Researcher: The target is a HAD family hydrolase from Thermoprotei: MFLCRNQVNDVYEVLRRNSYVLDFDGVLVHRFPQVMDSLSARKELAKAMIEYGFSVDEIKNYTDPYDLIKLCYGTWGIHDKFELLSNILKRYEVYAIPKVVVDLRAGELLETLIRKGKNVYISSLQSSSIIYFFLKKLRVPLDKVRVCGRDAGGRPKPYPDQLIGLVGEDSVVIGDSLTDGYLARNINSRFIGLDTGGYTCYELCDVGAVAVFSSVDELLNYI

The starting minibinder is: MKVTKKGLYIDGKLIIEAKDEEDYKELEEILEKYFPGGKEEPKDIDESTLDFFDELWDLTERQRR

Here is the predicted structure of the unmutated complex.
């Protein structure tokens, strides 16, 4: 565990909160960025975004298809053009399913939170179909978890839209990206980082992480 | 989409490697079950397409063991 703010008691205070907002990629499943044809997805999204009115200059610096999707709903919200772009990306996400790996402790994490009576939300840039697919593989009672995927209505993270009125100060966001840190800020929550993405512990601390864990396995020692 | 002795290809890319003859035959059966003729990549993601990927995931999960 890497302590961003130097106090172990702050970590326990945050983990005692009643609502958990979990990222999907890098928390419950792994290897999506590595196994998805992200280059082809990015190319197809960019072509469609240019046809819909984005300039090449706006798009060319974003090499990750998820950065393009964030640019899209940051610019237009979730209107019909966002839905078309979201469906393009969904095909690449579905094609990646056979190579995606479920975290060895994902089932135990979700079971532990549910058993402790926590309110559990999945907040992800993945389509909800993908999230439900893997929740079923984990045998999670679907009525015990709220899925806030890319297509759940309202703007996805880091915007608070999908979580407004559901979570607030008595919550913790757990994820592996800067977007999760910004989400926590935007919903007046706290952030726990995982070192499973491409971000350093220092980068996660800079966006407000209380601590960074190396894995779900390590995190479970503190829940 | 097509199955060769190397495995399942989608959009010209190897998605699932066949480790042996049994994998190859199973991939062939799964592809024919859901996409008879095997000619086109699925562009629309419907429930049948998700069932196809469900069977593929079960195969790859067994390969990982």

Modeller: The structures and binding effects here are all computed, not measured.

Researcher: What do K to L at position 13 and E to Q at position 41 do?

Modeller: Predicted binding is weaker. On the binder's third strand, K13 forms a salt bridge with target D37 and a hydrogen bond to target S40; leucine only rests against D37. In a binder loop, Q41 loses glutamate's faint contact with target Y95. The lost polar bonds may matter, but neither mutation is isolated.

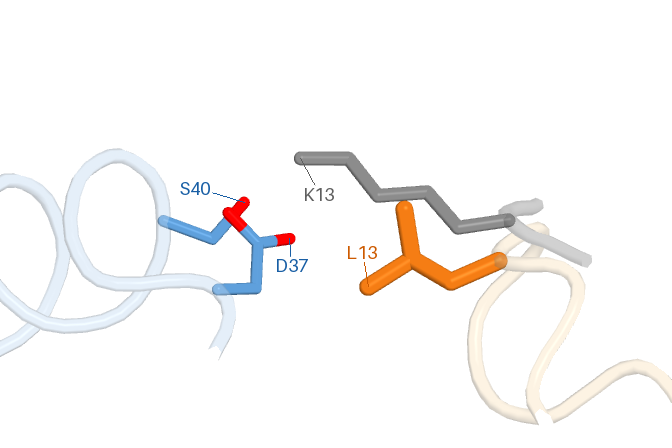
K to L at position 13 near target D37 and S40, with the old side chain gray, the new one orange and target residues blue. Dashes in these pictures mark polar contacts in a single prediction; a bond that most other predictions lack is treated as absent in the text.

Researcher: And E to D at position 41?

Modeller: Predicted affinity increases, making this the running best. Both acids only graze target Y95. Elsewhere, binder W57 gains contact with target V102, while binder D11 approaches the like-charged target D37, so the cause is unclear.

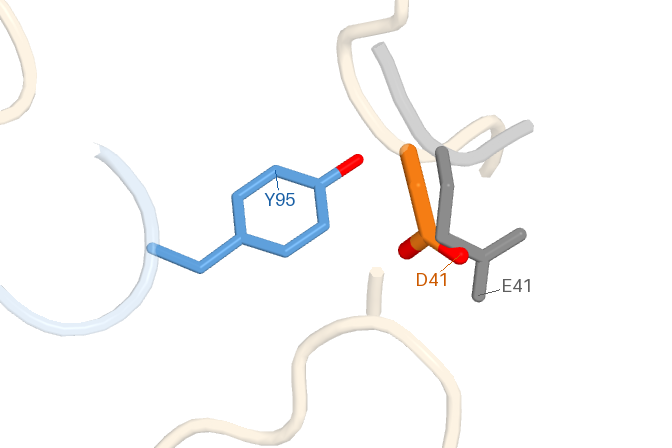
E to D at position 41, with target Y95.

Researcher: What about I to N at position 16?

Modeller: Predicted binding is essentially unchanged, so I16 stays. Both side chains lie against target P98 from the third strand, suggesting this contact tolerates some polarity.

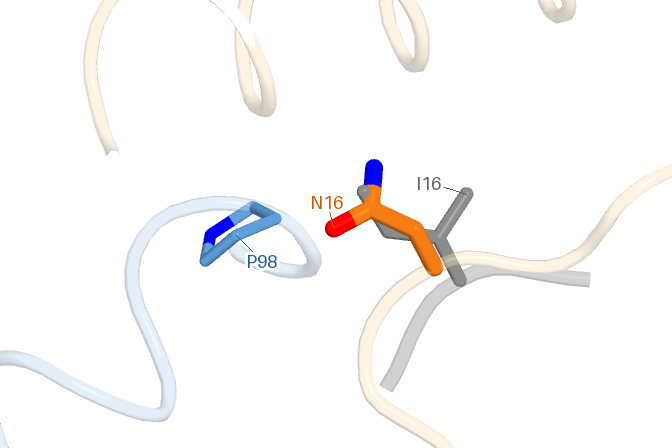
I to N at position 16, with target P98.

Researcher: And I to V at position 16?

Modeller: That comes out ahead in the prediction and joins the running best. Valine still touches target P98. Being smaller than isoleucine yet nonpolar, it may fit better, though the contacts show no difference.

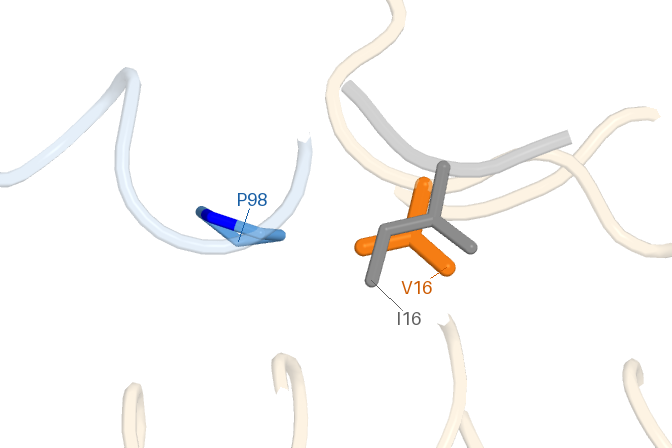
I to V at position 16, with target P98.

Researcher: What does K to R at position 43 do?

Modeller: Predicted affinity holds level, and K43 stays. In this loop, arginine adds a salt bridge to target E44 but, like lysine, puts a positive charge against target R91.

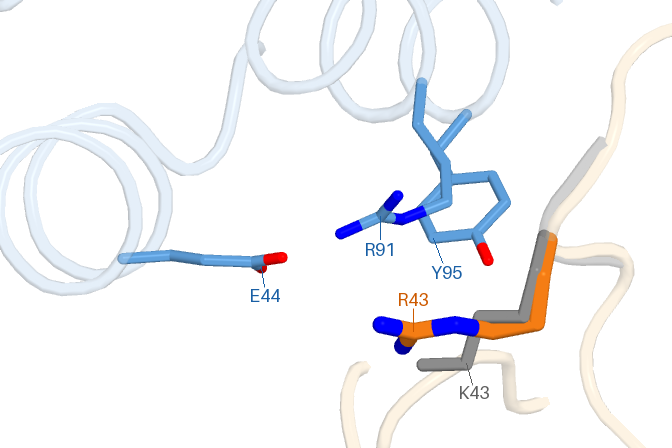
K to R at position 43, with target E44, R91 and Y95.

Researcher: How about K to S at position 13 with K to L at position 43?

Modeller: The variant is expected to be a weaker binder. L43 keeps the packing against target R91 without the like charge, and S13, like the lysine here, only brushes target D37. These contacts don't explain the loss.

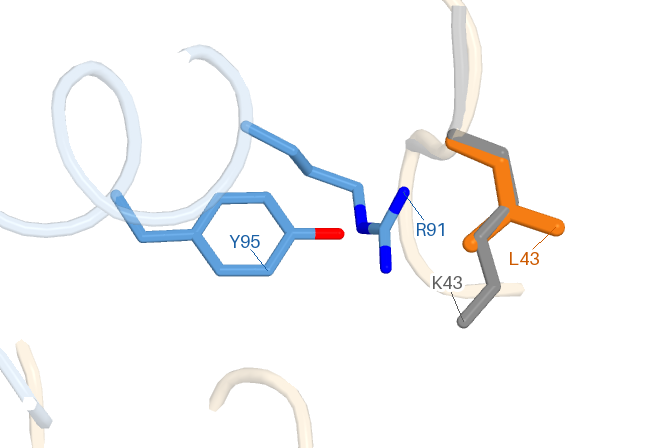
K to L at position 43, with target R91 and Y95.

Researcher: And W to A at position 57?

Modeller: Predicted affinity decreases sharply. From the binder's second helix, W57 packs against target I97, P98, V102, F133, F134 and K137, and hydrogen-bonds to the backbone of target V100. Alanine hardly reaches this largely hydrophobic patch and cannot supply the indole's hydrogen bond, which likely explains the drop.

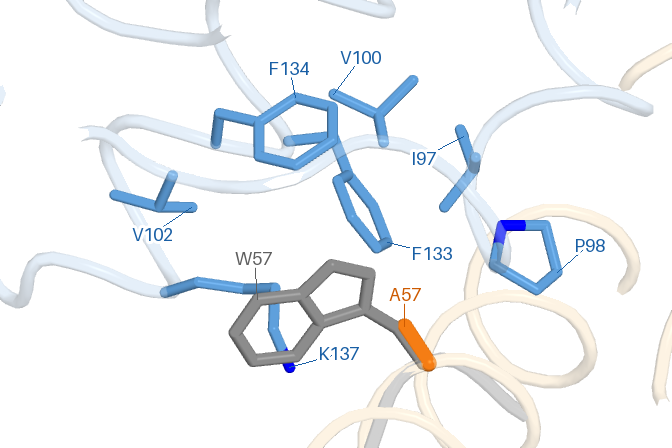
W to A at position 57, with target I97, P98, V100, V102, F133, F134 and K137.

Researcher: What about I to Q at position 15 with F to L at position 53?

Modeller: Predicted binding is much weaker. On the second helix, F53 covers target V94, Y95, I97 and P98; leucine gives up V94 and Y95 while reaching F133. On the third strand, Q15 loses isoleucine's packing against target P98, and binder L14 loses its backbone hydrogen bond to target K99. Either mutation could be responsible.

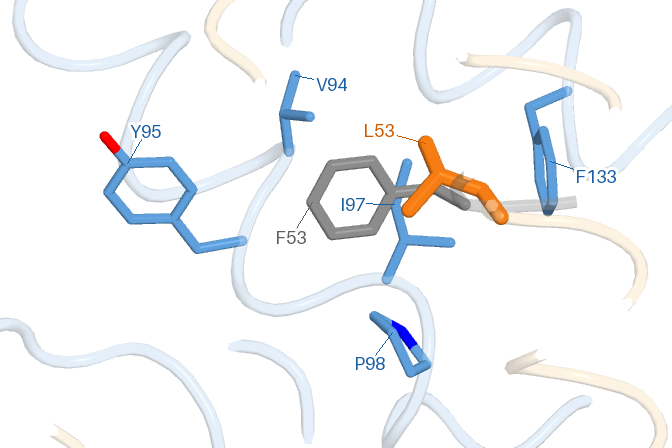
F to L at position 53, with target V94, Y95, I97, P98 and F133.

Researcher: And L to H at position 56 with R to M at position 64?

Modeller: That is a large predicted loss, with no reliable placement of the binder. In the running best, both residues sit on the second helix: L56 touches target P98, and R64 bonds to the backbone of target V100 and rests against V101. Histidine is more polar and methionine cannot donate that bond, but their contacts are uncertain.

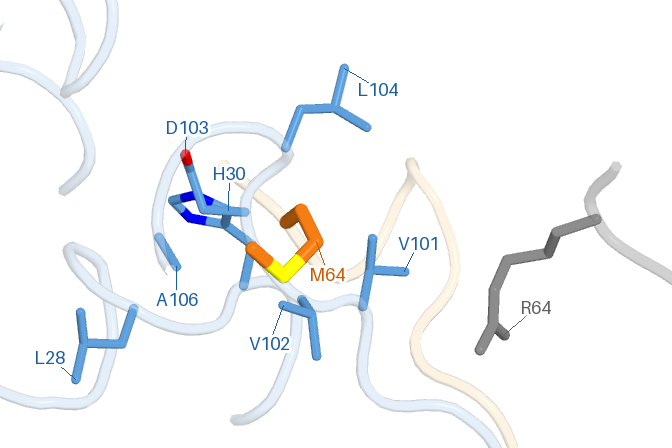
R to M at position 64, overlaid on the running best's pose, with target V101, V102 and nearby residues.

Researcher: How do I to W at position 45 and T to D at position 60 fare?

Modeller: They fall far behind in the prediction, again without a trustworthy pose. Loop residue I45 had nestled against target K90, R91 and V94, and T60, on the second helix, had bonded to the backbone of target P98. Added bulk at 45 or charge at 60 might be disruptive, but that is speculation.

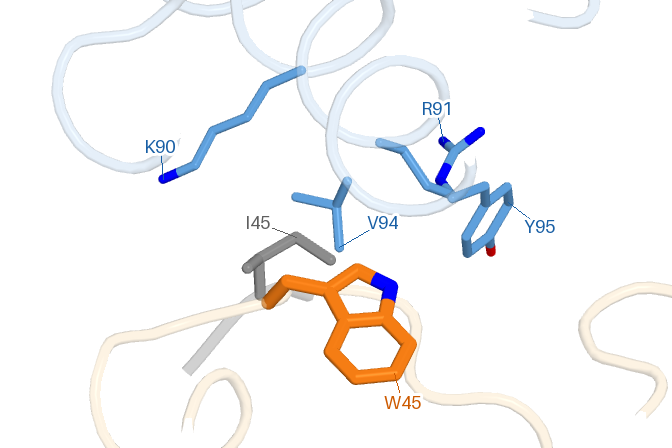
I to W at position 45, with target K90, R91, V94 and Y95.

Researcher: What about D to S at position 54 with T to A at position 60?

Modeller: Predicted binding is stronger, and both mutations enter the running best. On the second helix, S54 still touches target F133 and replaces a salt bridge to target K137 with hydrogen bonds, one involving backbone. A60 keeps the packing against target P98 without threonine's hydrogen bond. Small side chains may let the helix settle better, though the credit cannot be divided.

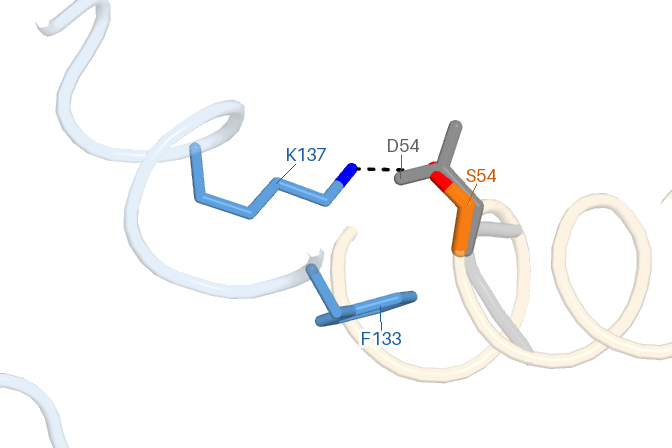
D to S at position 54, with target F133 and K137.

Researcher: And R to I at position 64?

Modeller: Predicted affinity decreases. R64 bonds to the backbone of target P98 and V100 and lies against V101, whereas isoleucine makes no lasting contact. Binder W57 also loses its bond to target V100. This backbone seems to favor a long hydrogen-bond donor.

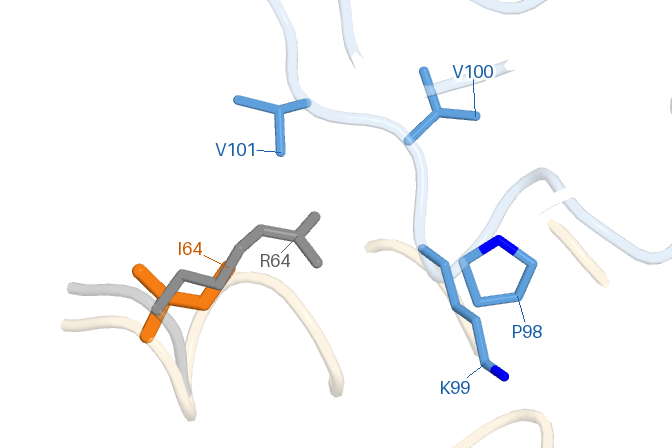
R to I at position 64, with target P98, K99, V100 and V101.

Researcher: What about I to V at position 45 with R to Q at position 64?

Modeller: The pair comes out behind in the prediction. V45 preserves the packing against target K90 and V94, but Q64 loses arginine's contacts, and binder W57 leaves target V102. Glutamine can donate hydrogen bonds but may be too short, making it the likelier cause.

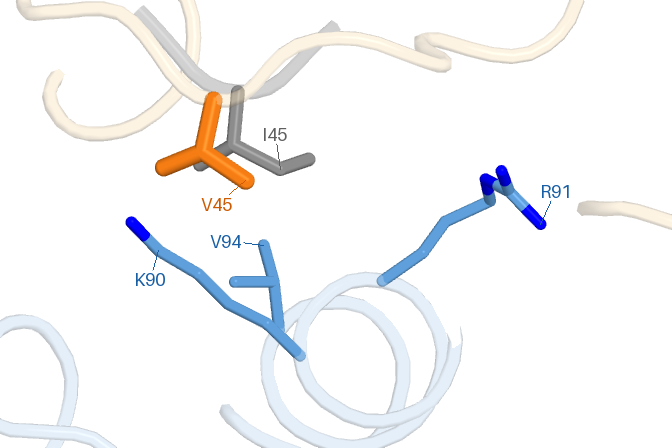
I to V at position 45, with target K90, R91 and V94.

Researcher: And K to R at position 13 with F to L at position 53?

Modeller: Predicted affinity decreases steeply. R13 retains the salt bridge to target D37 and adds a hydrogen bond to target S40, while L53 again loses target V94 and Y95. Both variants with L53 fare badly, pointing to the missing aromatic ring, although neither isolates it.

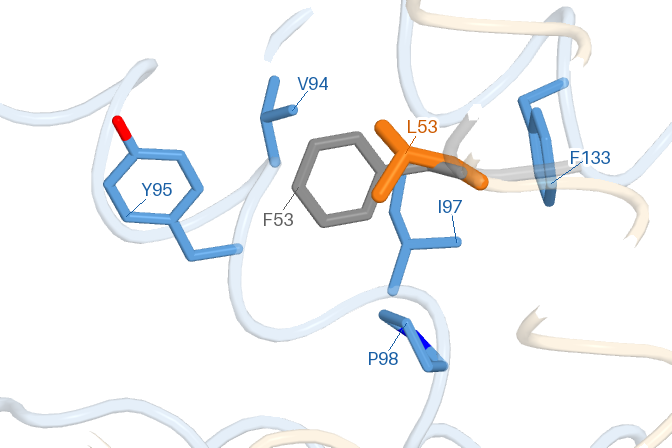
F to L at position 53, with target V94, Y95, I97, P98 and F133.

Researcher: How about D to M at position 41 with A to V at position 60?

Modeller: That gives a predicted loss. M41 now packs against target Y95, but binder P42 loses its own packing and backbone hydrogen bond there. V60 touches target P98 as alanine does. Methionine may displace its neighbor, or valine may crowd the helix.

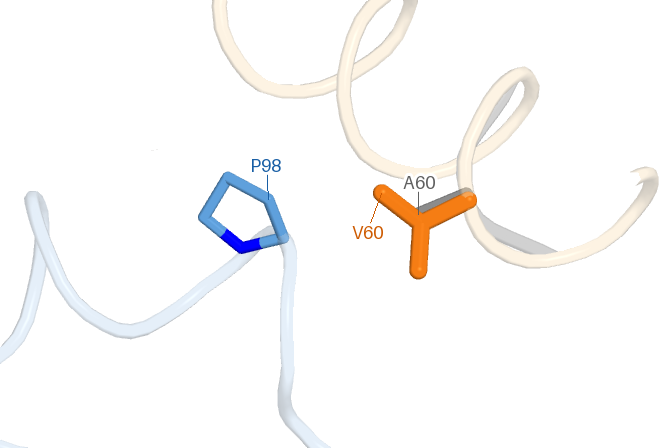
A to V at position 60, with target P98.

Researcher: What does W to D at position 57 do?

Modeller: The variant is expected to be a far weaker binder. Aspartate gains a salt bridge to target K137 but loses target V102, F134 and the bond to V100. Binder S54 and D58 also lose their bonds to that lysine. Charge pairing apparently cannot replace the ring's coverage.

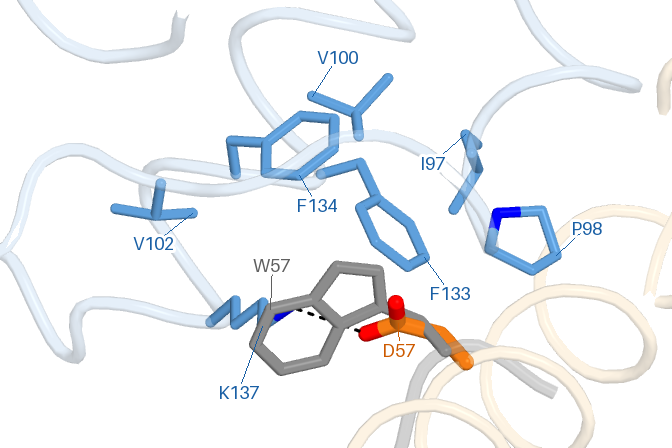
W to D at position 57, with target I97, P98, V100, V102, F133, F134 and K137.

Researcher: And D to H at position 11 with W to K at position 57?

Modeller: Predicted binding is weaker. Loop residue H11 removes the like charge near target D37, packs against target Y92 and Y95, and bonds to Y92. K57 keeps the bond to target V100 but loses V102, F133 and F134, while binder K13 and R64 also lose contacts. Lysine's reach or the new histidine contacts may explain why the drop is smaller than with alanine or aspartate.

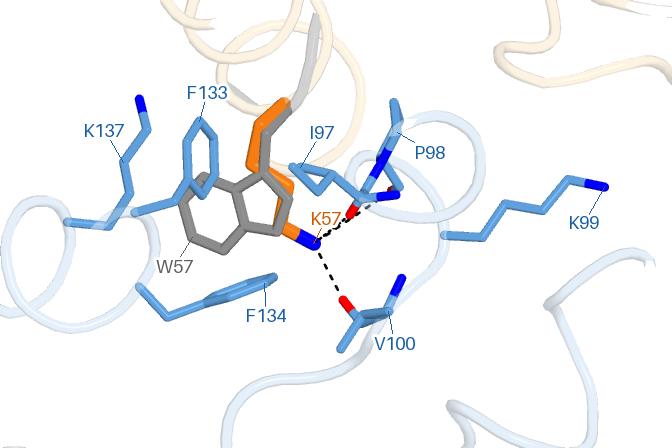
W to K at position 57, with target I97, P98, K99, V100, F133, F134 and K137.

Researcher: Which design is best overall?

Modeller: It carries V16, D41, S54 and A60, has a confidently modelled interface, and is expected to bind much more strongly than the start: MKVTKKGLYIDGKLIVEAKDEEDYKELEEILEKYFPGGKEDPKDIDESTLDFFSELWDLAERQRR

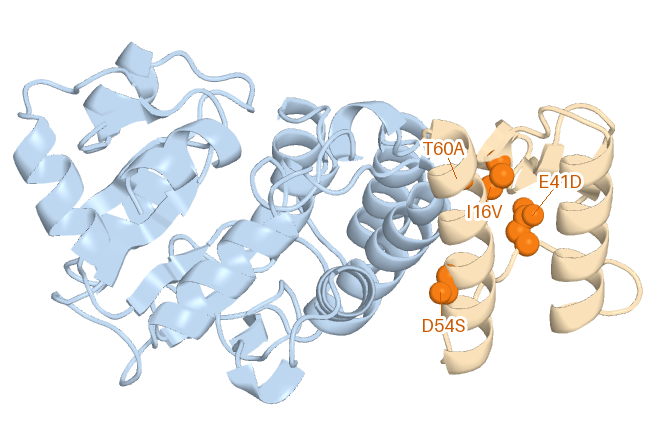
The final complex, with the target pale blue, the binder pale orange and side chains that differ from the start as orange spheres.

Researcher: What does this target want from a binder?

Modeller: The predictions favor two aromatic anchors on the second helix: W57 across target I97, P98, V102, F133 and F134, and probably F53 over target V94 and Y95. They also favor hydrogen bonds to the backbone of target P98 and V100, supplied by binder R64 and, for V100, W57.

Around that core, they favor compact binder side chains: V16 beside target P98, D41 in the loop, and S54 with A60 as a pair. On less direct evidence, they favor keeping a positive charge at 13 for target D37, aliphatic residues at 15, 45 and 56, and binder P42 against target Y95.

The changes to avoid are shrinking the aromatic anchors, putting a charge at 57 and shortening R64. An extra salt bridge alone does not ensure a predicted gain, especially when it costs hydrophobic packing.